User: The target is a RES domain-containing protein from Actinomycetes.

Target sequence: MPTYDRAFLDALEKLPTREWRGRVWRHMFNQYAPERINTGGARWNPPGVGAIYAALERETAIAEGEHMIEVQPRRIFRRRVLYELAVEVNQVVDLTDPADLGAVGLTMADVASDNFTACQRVGGAIEWLGHGGILVPSARRAGDNMVILIGPGGEAEIERVSQEVLFDDGML

Starting minibinder: MILEVVIVDKNGEEKEIIIDTDKFILKEIIEEVKRRVKEAIGDPDLEFEVKWESGNRSTFVLKSKKGYEVFVLYLDMDF

Predicted structure:
């Protein structure tokens, strides 16, 4: 278990939570189910903490996925699918407002950084407190992402609504 | 965690393996990839150096003196 400063946890506990229901978009390589849980770590989940990332807008999901491909040492030429998902998430913390980011010690520079340490600390602490998700600004464009936090042995409440193959020019 | 591992030999010929692992500590992942690559090539005596590694993901590049270059790509598309 990571060690968290008491003042930091107190700031997180003051943030309101709500039940969240809505549509999100998840950009995936086609060999993965959209319910797949990331335990390897990403911007908001430290390694070992389960998460599902999705965008609140289709175009945001596309932009996030393209950035993920662009930052790797070689372009990935695998087929991609954009899933539209209906999700229900309990105890969602909303960090989309800069004031709420500031309240937990984050700046937009932290959110946009290629160094995930600050965001992972916040997301890890929120999961440790038992919350089900975080709404966060996208670092790629105007728009927001949902980070669904999943404890050990848990699963997300997700229903597939639609899917679309993103065009990769068809050369292969 | 799912990794696409592209092995490029000195002639530019490519071989691909997929590693699905429950490891998340970078050093352990690097050693797993080295082992799997030596198996795929059929040369247990290959020595690999880390040419480049990401600071925040399990992506990296290995090289060997025999001309192999190994690109390790992260397939969990999460932001």
């Amino acid at each position: 278990m990571p060690t968290y400063d008491r003042a930091f946890l107190d700031a997180l506990e003051k943030l309101p939570t709500r039940e969240w229901r809505g549509r999100v978009w998840r950009h995936m390589f086609n060999q993965y189910a959209p319910e797949r849980i990331n335990t390897g770590g990403a911007r908001w989940n430290p390694p070992g903490v389960g998460a599902i990332y999705a965008a609140l807008e289709r175009e945001t999901a596309i932009a996030e996925g393209e950035h993920m491909i662009e930052v790797q040492p070689r372009r990935i030429f695998r087929r991609r699918v954009l899933y539209e998902l209906a999700v229900e998430v309990n105890q969602v913390v909303d960090l989309t407002d800069p004031a709420d980011l500031g309240a937990v010690g984050l700046t937009m520079a932290d959110v946009a950084s290629d160094n995930f340490t600050a965001c992972q600390r916040v997301g890890g602490a929120i999961e440790w407190l038992g919350h089900g998700g975080i709404l966060v600004p996208s670092a790629r464009r105007a728009g927001d992402n949902m980070v669904i936090l999943i404890g050990p042995g848990g699963e997300a409440e997700i229903e597939r609504v639609s899917q679309e193959v993103l065009f990769d020019d068809g050369m292969l | 965690m799912i990794l696409e591992v592209v092995i490029v030999d000195k002639n530019g010929e490519e071989k691909e393996i997929i590693i699905d692992t429950d490891k998340f500590i970078l050093k352990e992942i690097i050693e797993e990839v080295k082992r799997r690559v030596k198996e795929a090539i059929g040369d247990p005596d290959l020595e690999f150096e880390v040419k480049w590694e990401s600071g925040n993901r399990s992506t990296f590049v290995l090289k060997s003196k025999k001309g192999y270059e190994v690109f390790v790509l992260y397939l969990d598309m999460d932001f």

Reply: Every structure and effect described here is predicted, and none comes from a binding measurement.

User: What happens if the binder takes Glu16 to Lys, Phe24 to His, Tyr74 to His and Asp76 to His?

Reply: On the target, Glu16 pairs with Arg78, Phe24 touches Pro47 and Gly48, Tyr74 meets Gly41, Met68 and Gln72, and Asp76 pairs with Arg36. The variant is predicted to bind more weakly. Both salt bridges disappear, a plausible cost, though the mutations cannot be judged separately.

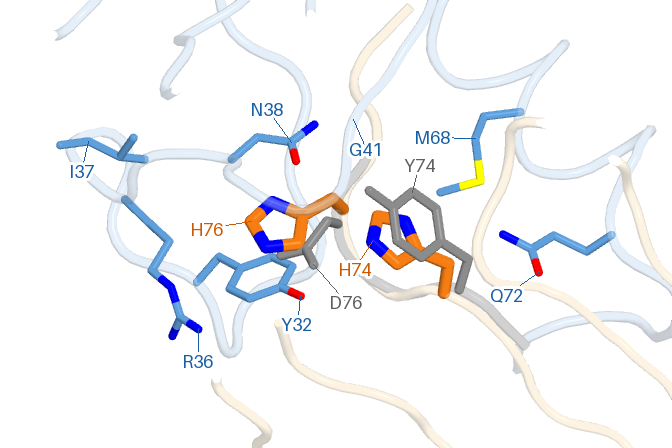
Binder Tyr74 to His and Asp76 to His near target Tyr32, Arg36 and Gln72, with old side chains gray, new ones orange and target residues blue. Throughout, dashed lines are the polar contacts of just the one model drawn; the text follows the consensus of the predictions, so the two can differ.

User: And Tyr74 to Asn alone?

Reply: The tyrosine lies against target Met68 and hydrogen bonds to Gly41's backbone, while its own backbone bonds to Gln72. This mutation is predicted to improve binding, and the variant becomes the parent. Asn74 keeps only the Gln72 bond, so the ring seems dispensable, but the contacts don't explain the gain.

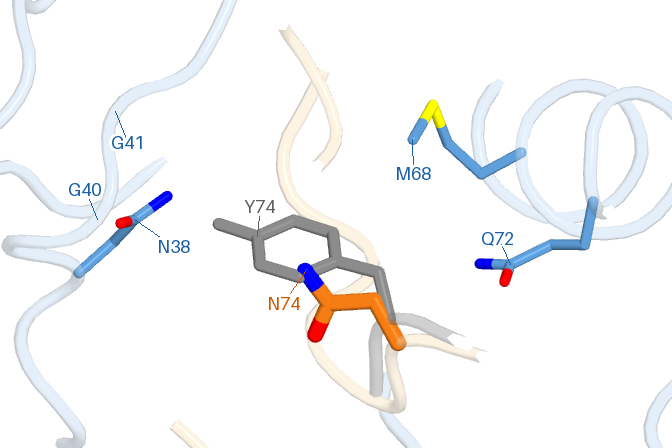
Binder Tyr74 to Asn near target Gly41, Met68 and Gln72.

User: What about Glu16 to Lys, Phe24 to Met, Leu73 to Lys and Phe79 to Val?

Reply: Glu16 and Phe24 sit as before, Leu73 touches target Pro73, Arg74 and Ile76, and Phe79 occupies a pocket including Tyr53, Ala54 and Glu64. Together, these mutations are expected to hurt. Val79 reaches only Met68, Met24 finds no stable partner, and the Arg78 salt bridge goes. Any of these losses could contribute.

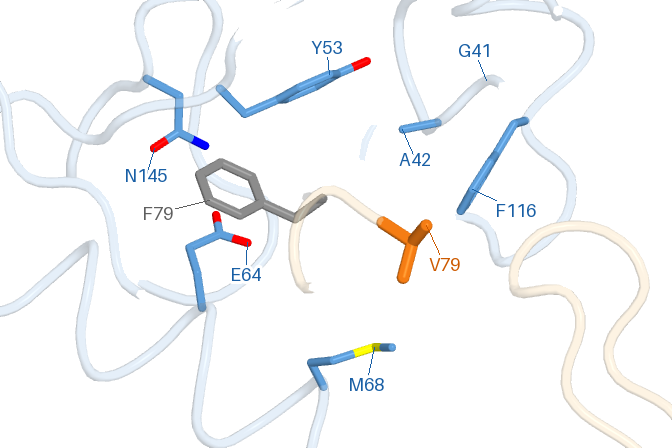
Binder Phe79 to Val near target Tyr53, Glu64 and Met68.

User: Suppose we combine Glu16 to Arg, Asn56 to Ser, Leu73 to Asn and Phe79 to Gln?

Reply: Asn56 touches target Phe116 and bonds to Asp114's backbone, and the other three sit as just described. The combination is predicted to stabilize the complex and becomes the parent. Arg16 bonds to the target backbone at Arg75 and rests against Phe77, Asn73 bonds to Arg74's backbone, and Gln79 bonds to Glu64's backbone and Arg140. Ser56 stays beside Phe116. The new hydrogen bonds may together outweigh what is lost.

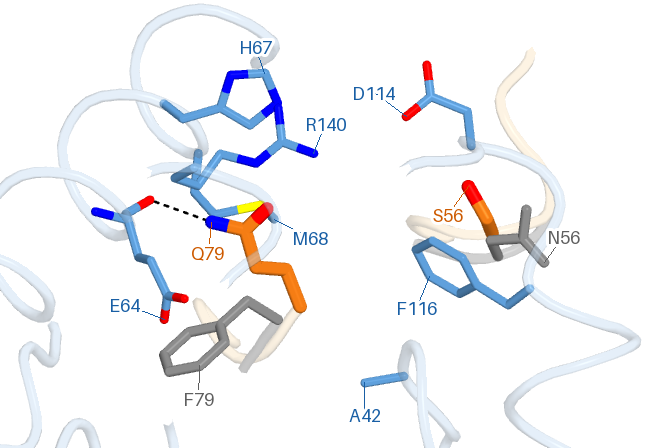
Binder Phe79 to Gln and Asn56 to Ser near target Glu64, Phe116 and Arg140.

User: How do Asp78 to Asn and Gln79 to Trp fare?

Reply: Asp78 pairs with target Arg26 and bonds to Asn38, while Gln79 lies by Glu64, Met68 and Arg140. Predicted binding is essentially unchanged, so the parent stays. Trp79 fills the pocket around His27, Tyr53 and Ala55, but neutral Asn78 loses the salt bridge. The effects may cancel.

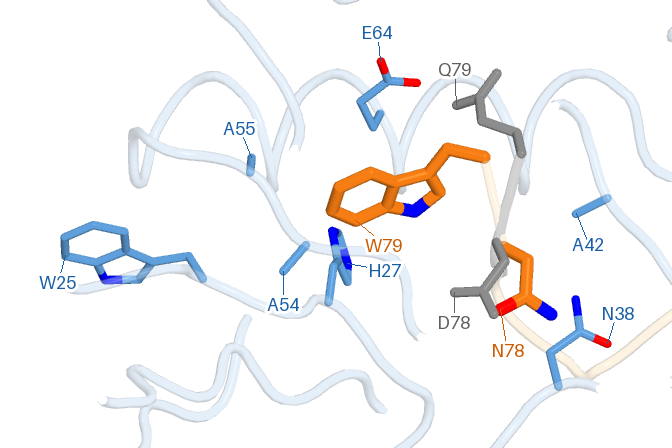
Binder Gln79 to Trp and Asp78 to Asn near target His27, Asn38 and Ala55.

User: And Glu14 to Lys with Phe60 to Met?

Reply: Glu14 forms a salt bridge with target Arg74, and Phe60 only grazes Pro73. This variant is expected to be a weaker binder. Met60 remains peripheral, while Lys14 places a positive charge beside Arg74, making the charge reversal the likelier cause.

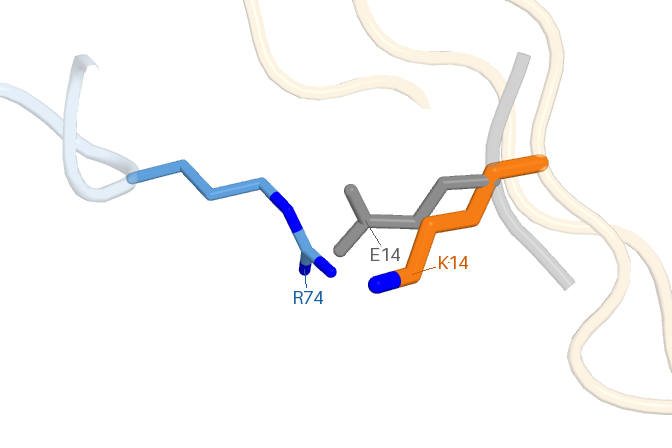
Binder Glu14 to Lys beside target Arg74.

User: What does Phe71 to Glu do?

Reply: The ring rests against target Pro73 and Arg74. Replacing it is predicted to impair binding severely. Glu71 gains a salt bridge to Arg74 but leaves Pro73, and binder Phe24 loses contacts elsewhere. An ion pair apparently cannot replace the ring's nonpolar surface.

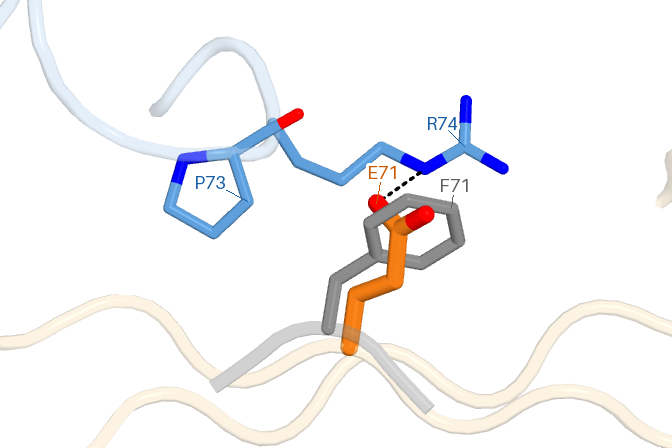
Binder Phe71 to Glu beside target Pro73 and Arg74.

User: What about Asp76 to Glu?

Reply: Asp76 pairs with target Arg36, bonds to Asn38 and touches Tyr32. The variant is predicted to bind about as well as the parent, which is retained. Glu76 keeps the salt bridge and bonds to Tyr32 instead, suggesting that either acid fits.

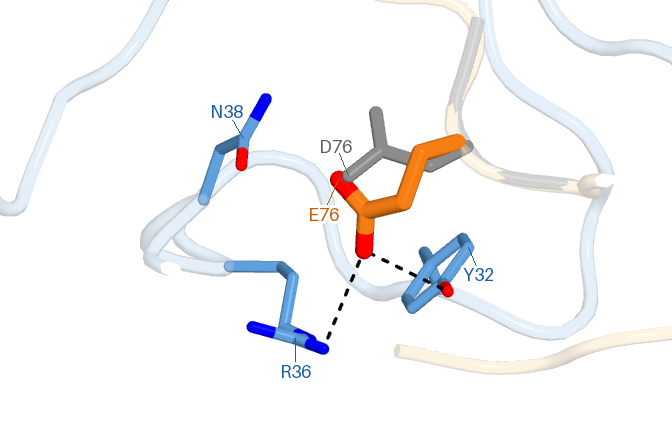
Binder Asp76 to Glu among target Tyr32, Arg36 and Asn38.

User: And Asp78 to Glu with Gln79 to Trp?

Reply: Again, Asp78 pairs with target Arg26 and Gln79 bonds to Glu64 and Arg140. This pair is predicted to bind more tightly and is carried forward as the parent. Trp79 fills the pocket, its backbone bonding to Arg43, while Glu78 preserves the salt bridge. The earlier tryptophan variant differs only in having Asn78, so the negative charge probably matters.

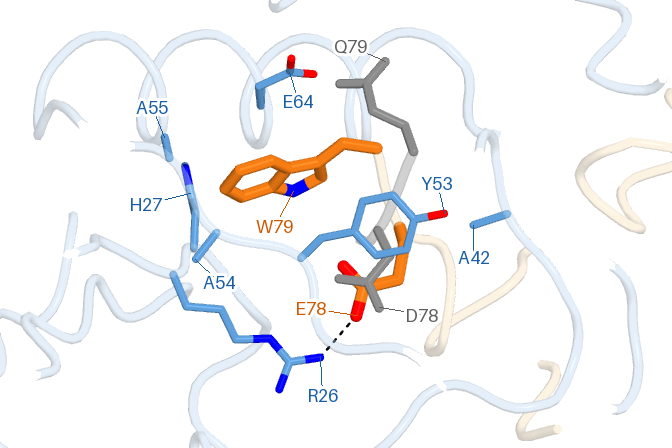
Binder Gln79 to Trp and Asp78 to Glu near target Arg26, His27 and Tyr53.

User: How about Glu4 to Phe and Phe24 to Lys?

Reply: Glu4 now only brushes target Arg75, Ile76 and Arg78, while Phe24 covers Thr39, Gly40, Pro47 and Gly48. The mutations are predicted to destabilize the complex. Phe4 stays marginal, and Lys24 loses Gly40 and Pro47. A flat ring may suit this glycine-rich surface better, though position 24 is never changed alone.

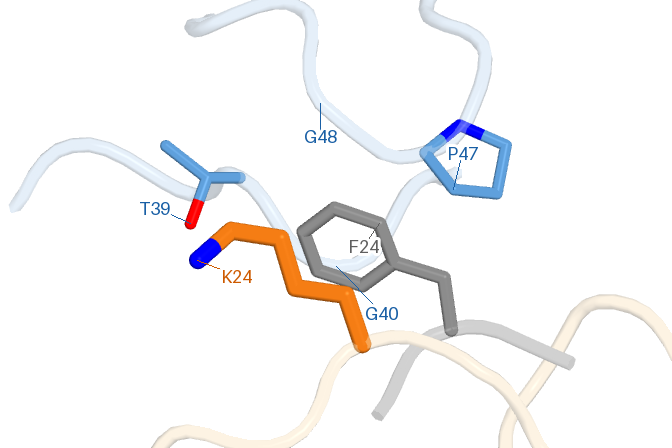
Binder Phe24 to Lys near target Thr39, Gly40, Pro47 and Gly48.

User: What happens with Glu14 to Trp?

Reply: Glu14 still pairs with target Arg74. The mutation is expected to hurt considerably. Trp14 hardly reaches the arginine, and binder Arg16 loses Arg75 and Phe77. As with Lys14, removing the acid may loosen this whole edge.

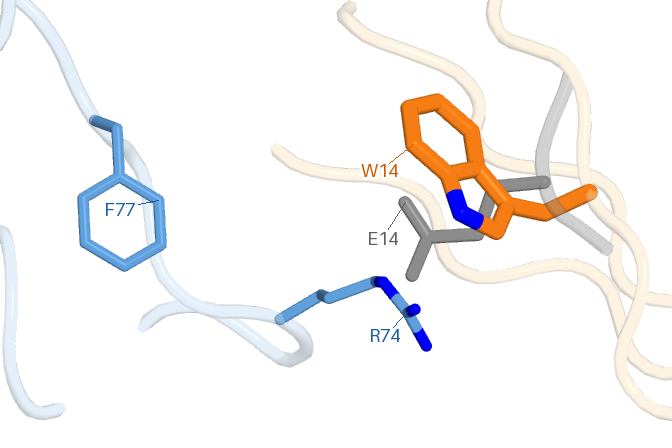
Binder Glu14 to Trp near target Arg74 and Phe77.

User: And Glu78 to Asp with Trp79 to Val?

Reply: Glu78 pairs with target Arg26, and Trp79 fills the Tyr53 pocket. A weaker binder is expected. Asp78 keeps the salt bridge, but Val79 touches only Met68, so the vacated pocket is the likelier explanation.

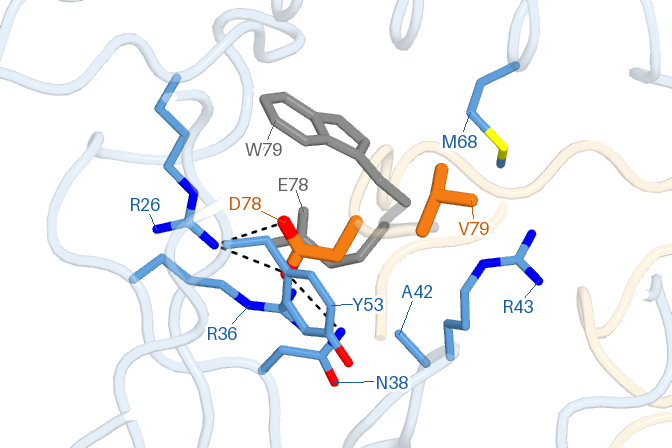
Binder Trp79 to Val and Glu78 to Asp near target Arg26, Tyr53 and Met68.

User: What about Arg57 to Asn with Trp79 to Tyr?

Reply: Arg57 pairs with target Asp114 and touches Val71 and Phe116, while Trp79 reaches Ala55 and Ala61 in its pocket. These changes are predicted to impair binding. Asn57 keeps only Phe116, and Tyr79 bonds to His27's backbone but fills less of the pocket. Either mutation could be responsible.

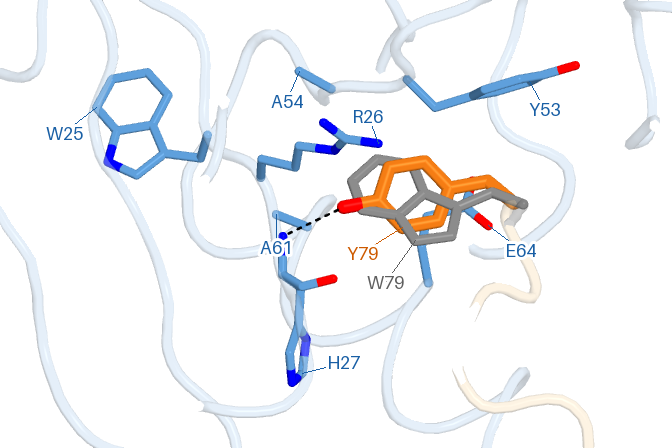
Binder Trp79 to Tyr near target His27, Tyr53 and Ala61.

User: And Trp79 to Ala alone?

Reply: The indole spans the target pocket from Arg26 and His27 to Glu64 and Asn145. Without it, the binder is predicted to bind more weakly. Ala79 touches only Glu64, which supports a contribution from the tryptophan's bulk.

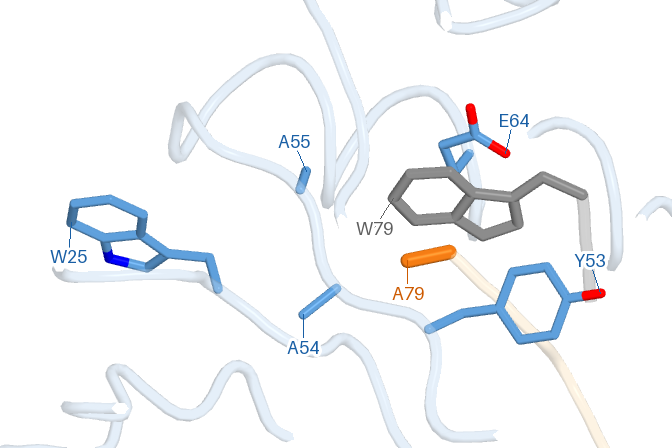
Binder Trp79 to Ala near target Tyr53, Ala55 and Glu64, with the old binder superimposed on the new pose.

User: What does Asn73 to Val do?

Reply: Asn73 lies along target Gln72, Arg74 and Ile76 and bonds to Arg74's backbone. Valine is predicted to destabilize the complex greatly. It keeps those neighbors and adds Pro73, but its side chain cannot hydrogen bond, and binder Arg16 loses Arg75 and Phe77. The amide probably helps position this region.

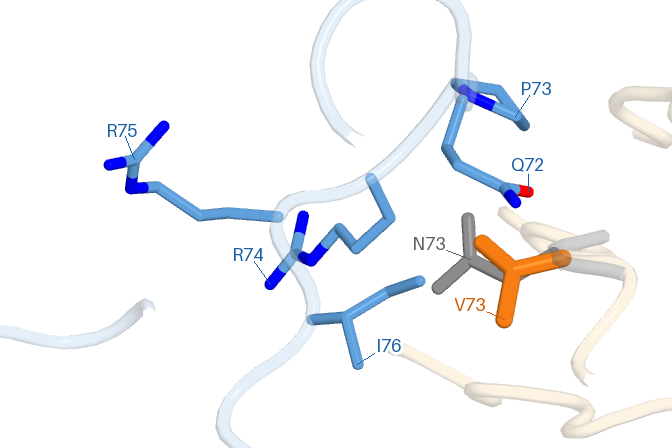
Binder Asn73 to Val along target Gln72 to Ile76.

User: Which design is best overall?

Reply: The current parent, which is predicted to bind much more tightly than the start, with a confidently modelled interface. It carries Glu16 to Arg, Asn56 to Ser, Leu73 to Asn, Tyr74 to Asn, Asp78 to Glu and Phe79 to Trp.

Its sequence: MILEVVIVDKNGEEKRIIIDTDKFILKEIIEEVKRRVKEAIGDPDLEFEVKWESGSRSTFVLKSKKGYEVFVNNLDMEW

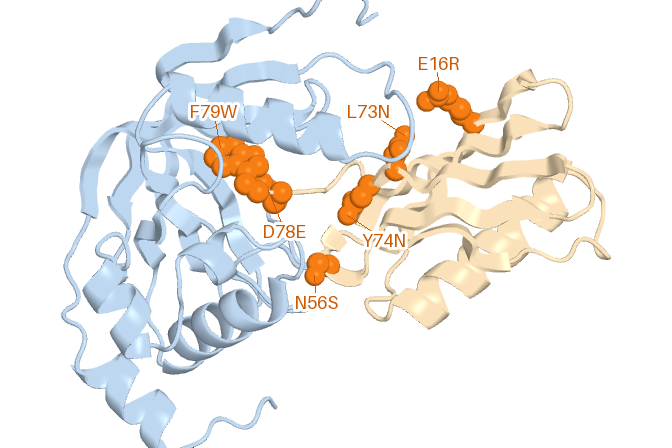
The final complex, with the target pale blue, the binder pale orange and side chains differing from the start as orange spheres.

User: What does this target want from a binder?

Reply: Around target Pro73 and Arg74, the predictions favor an acid at binder position 14, an aromatic ring at 71 and a hydrogen-bonding amide at 73. Single mutations at these positions bring the largest predicted losses. At 74, they prefer asparagine to tyrosine.

At the binder's tail, they favor tryptophan at 79 for the Tyr53 pocket, alongside glutamate at 78 for target Arg26. Either acid at 76 suits target Arg36. Binder Arg16, Phe24 and Arg57 also look useful, though that evidence comes from combined mutations.

The predictions argue against removing the acids facing the target's Arg26 and Arg74, putting small nonpolar residues at binder positions 73 or 79, or trading the ring at 71 for a salt bridge.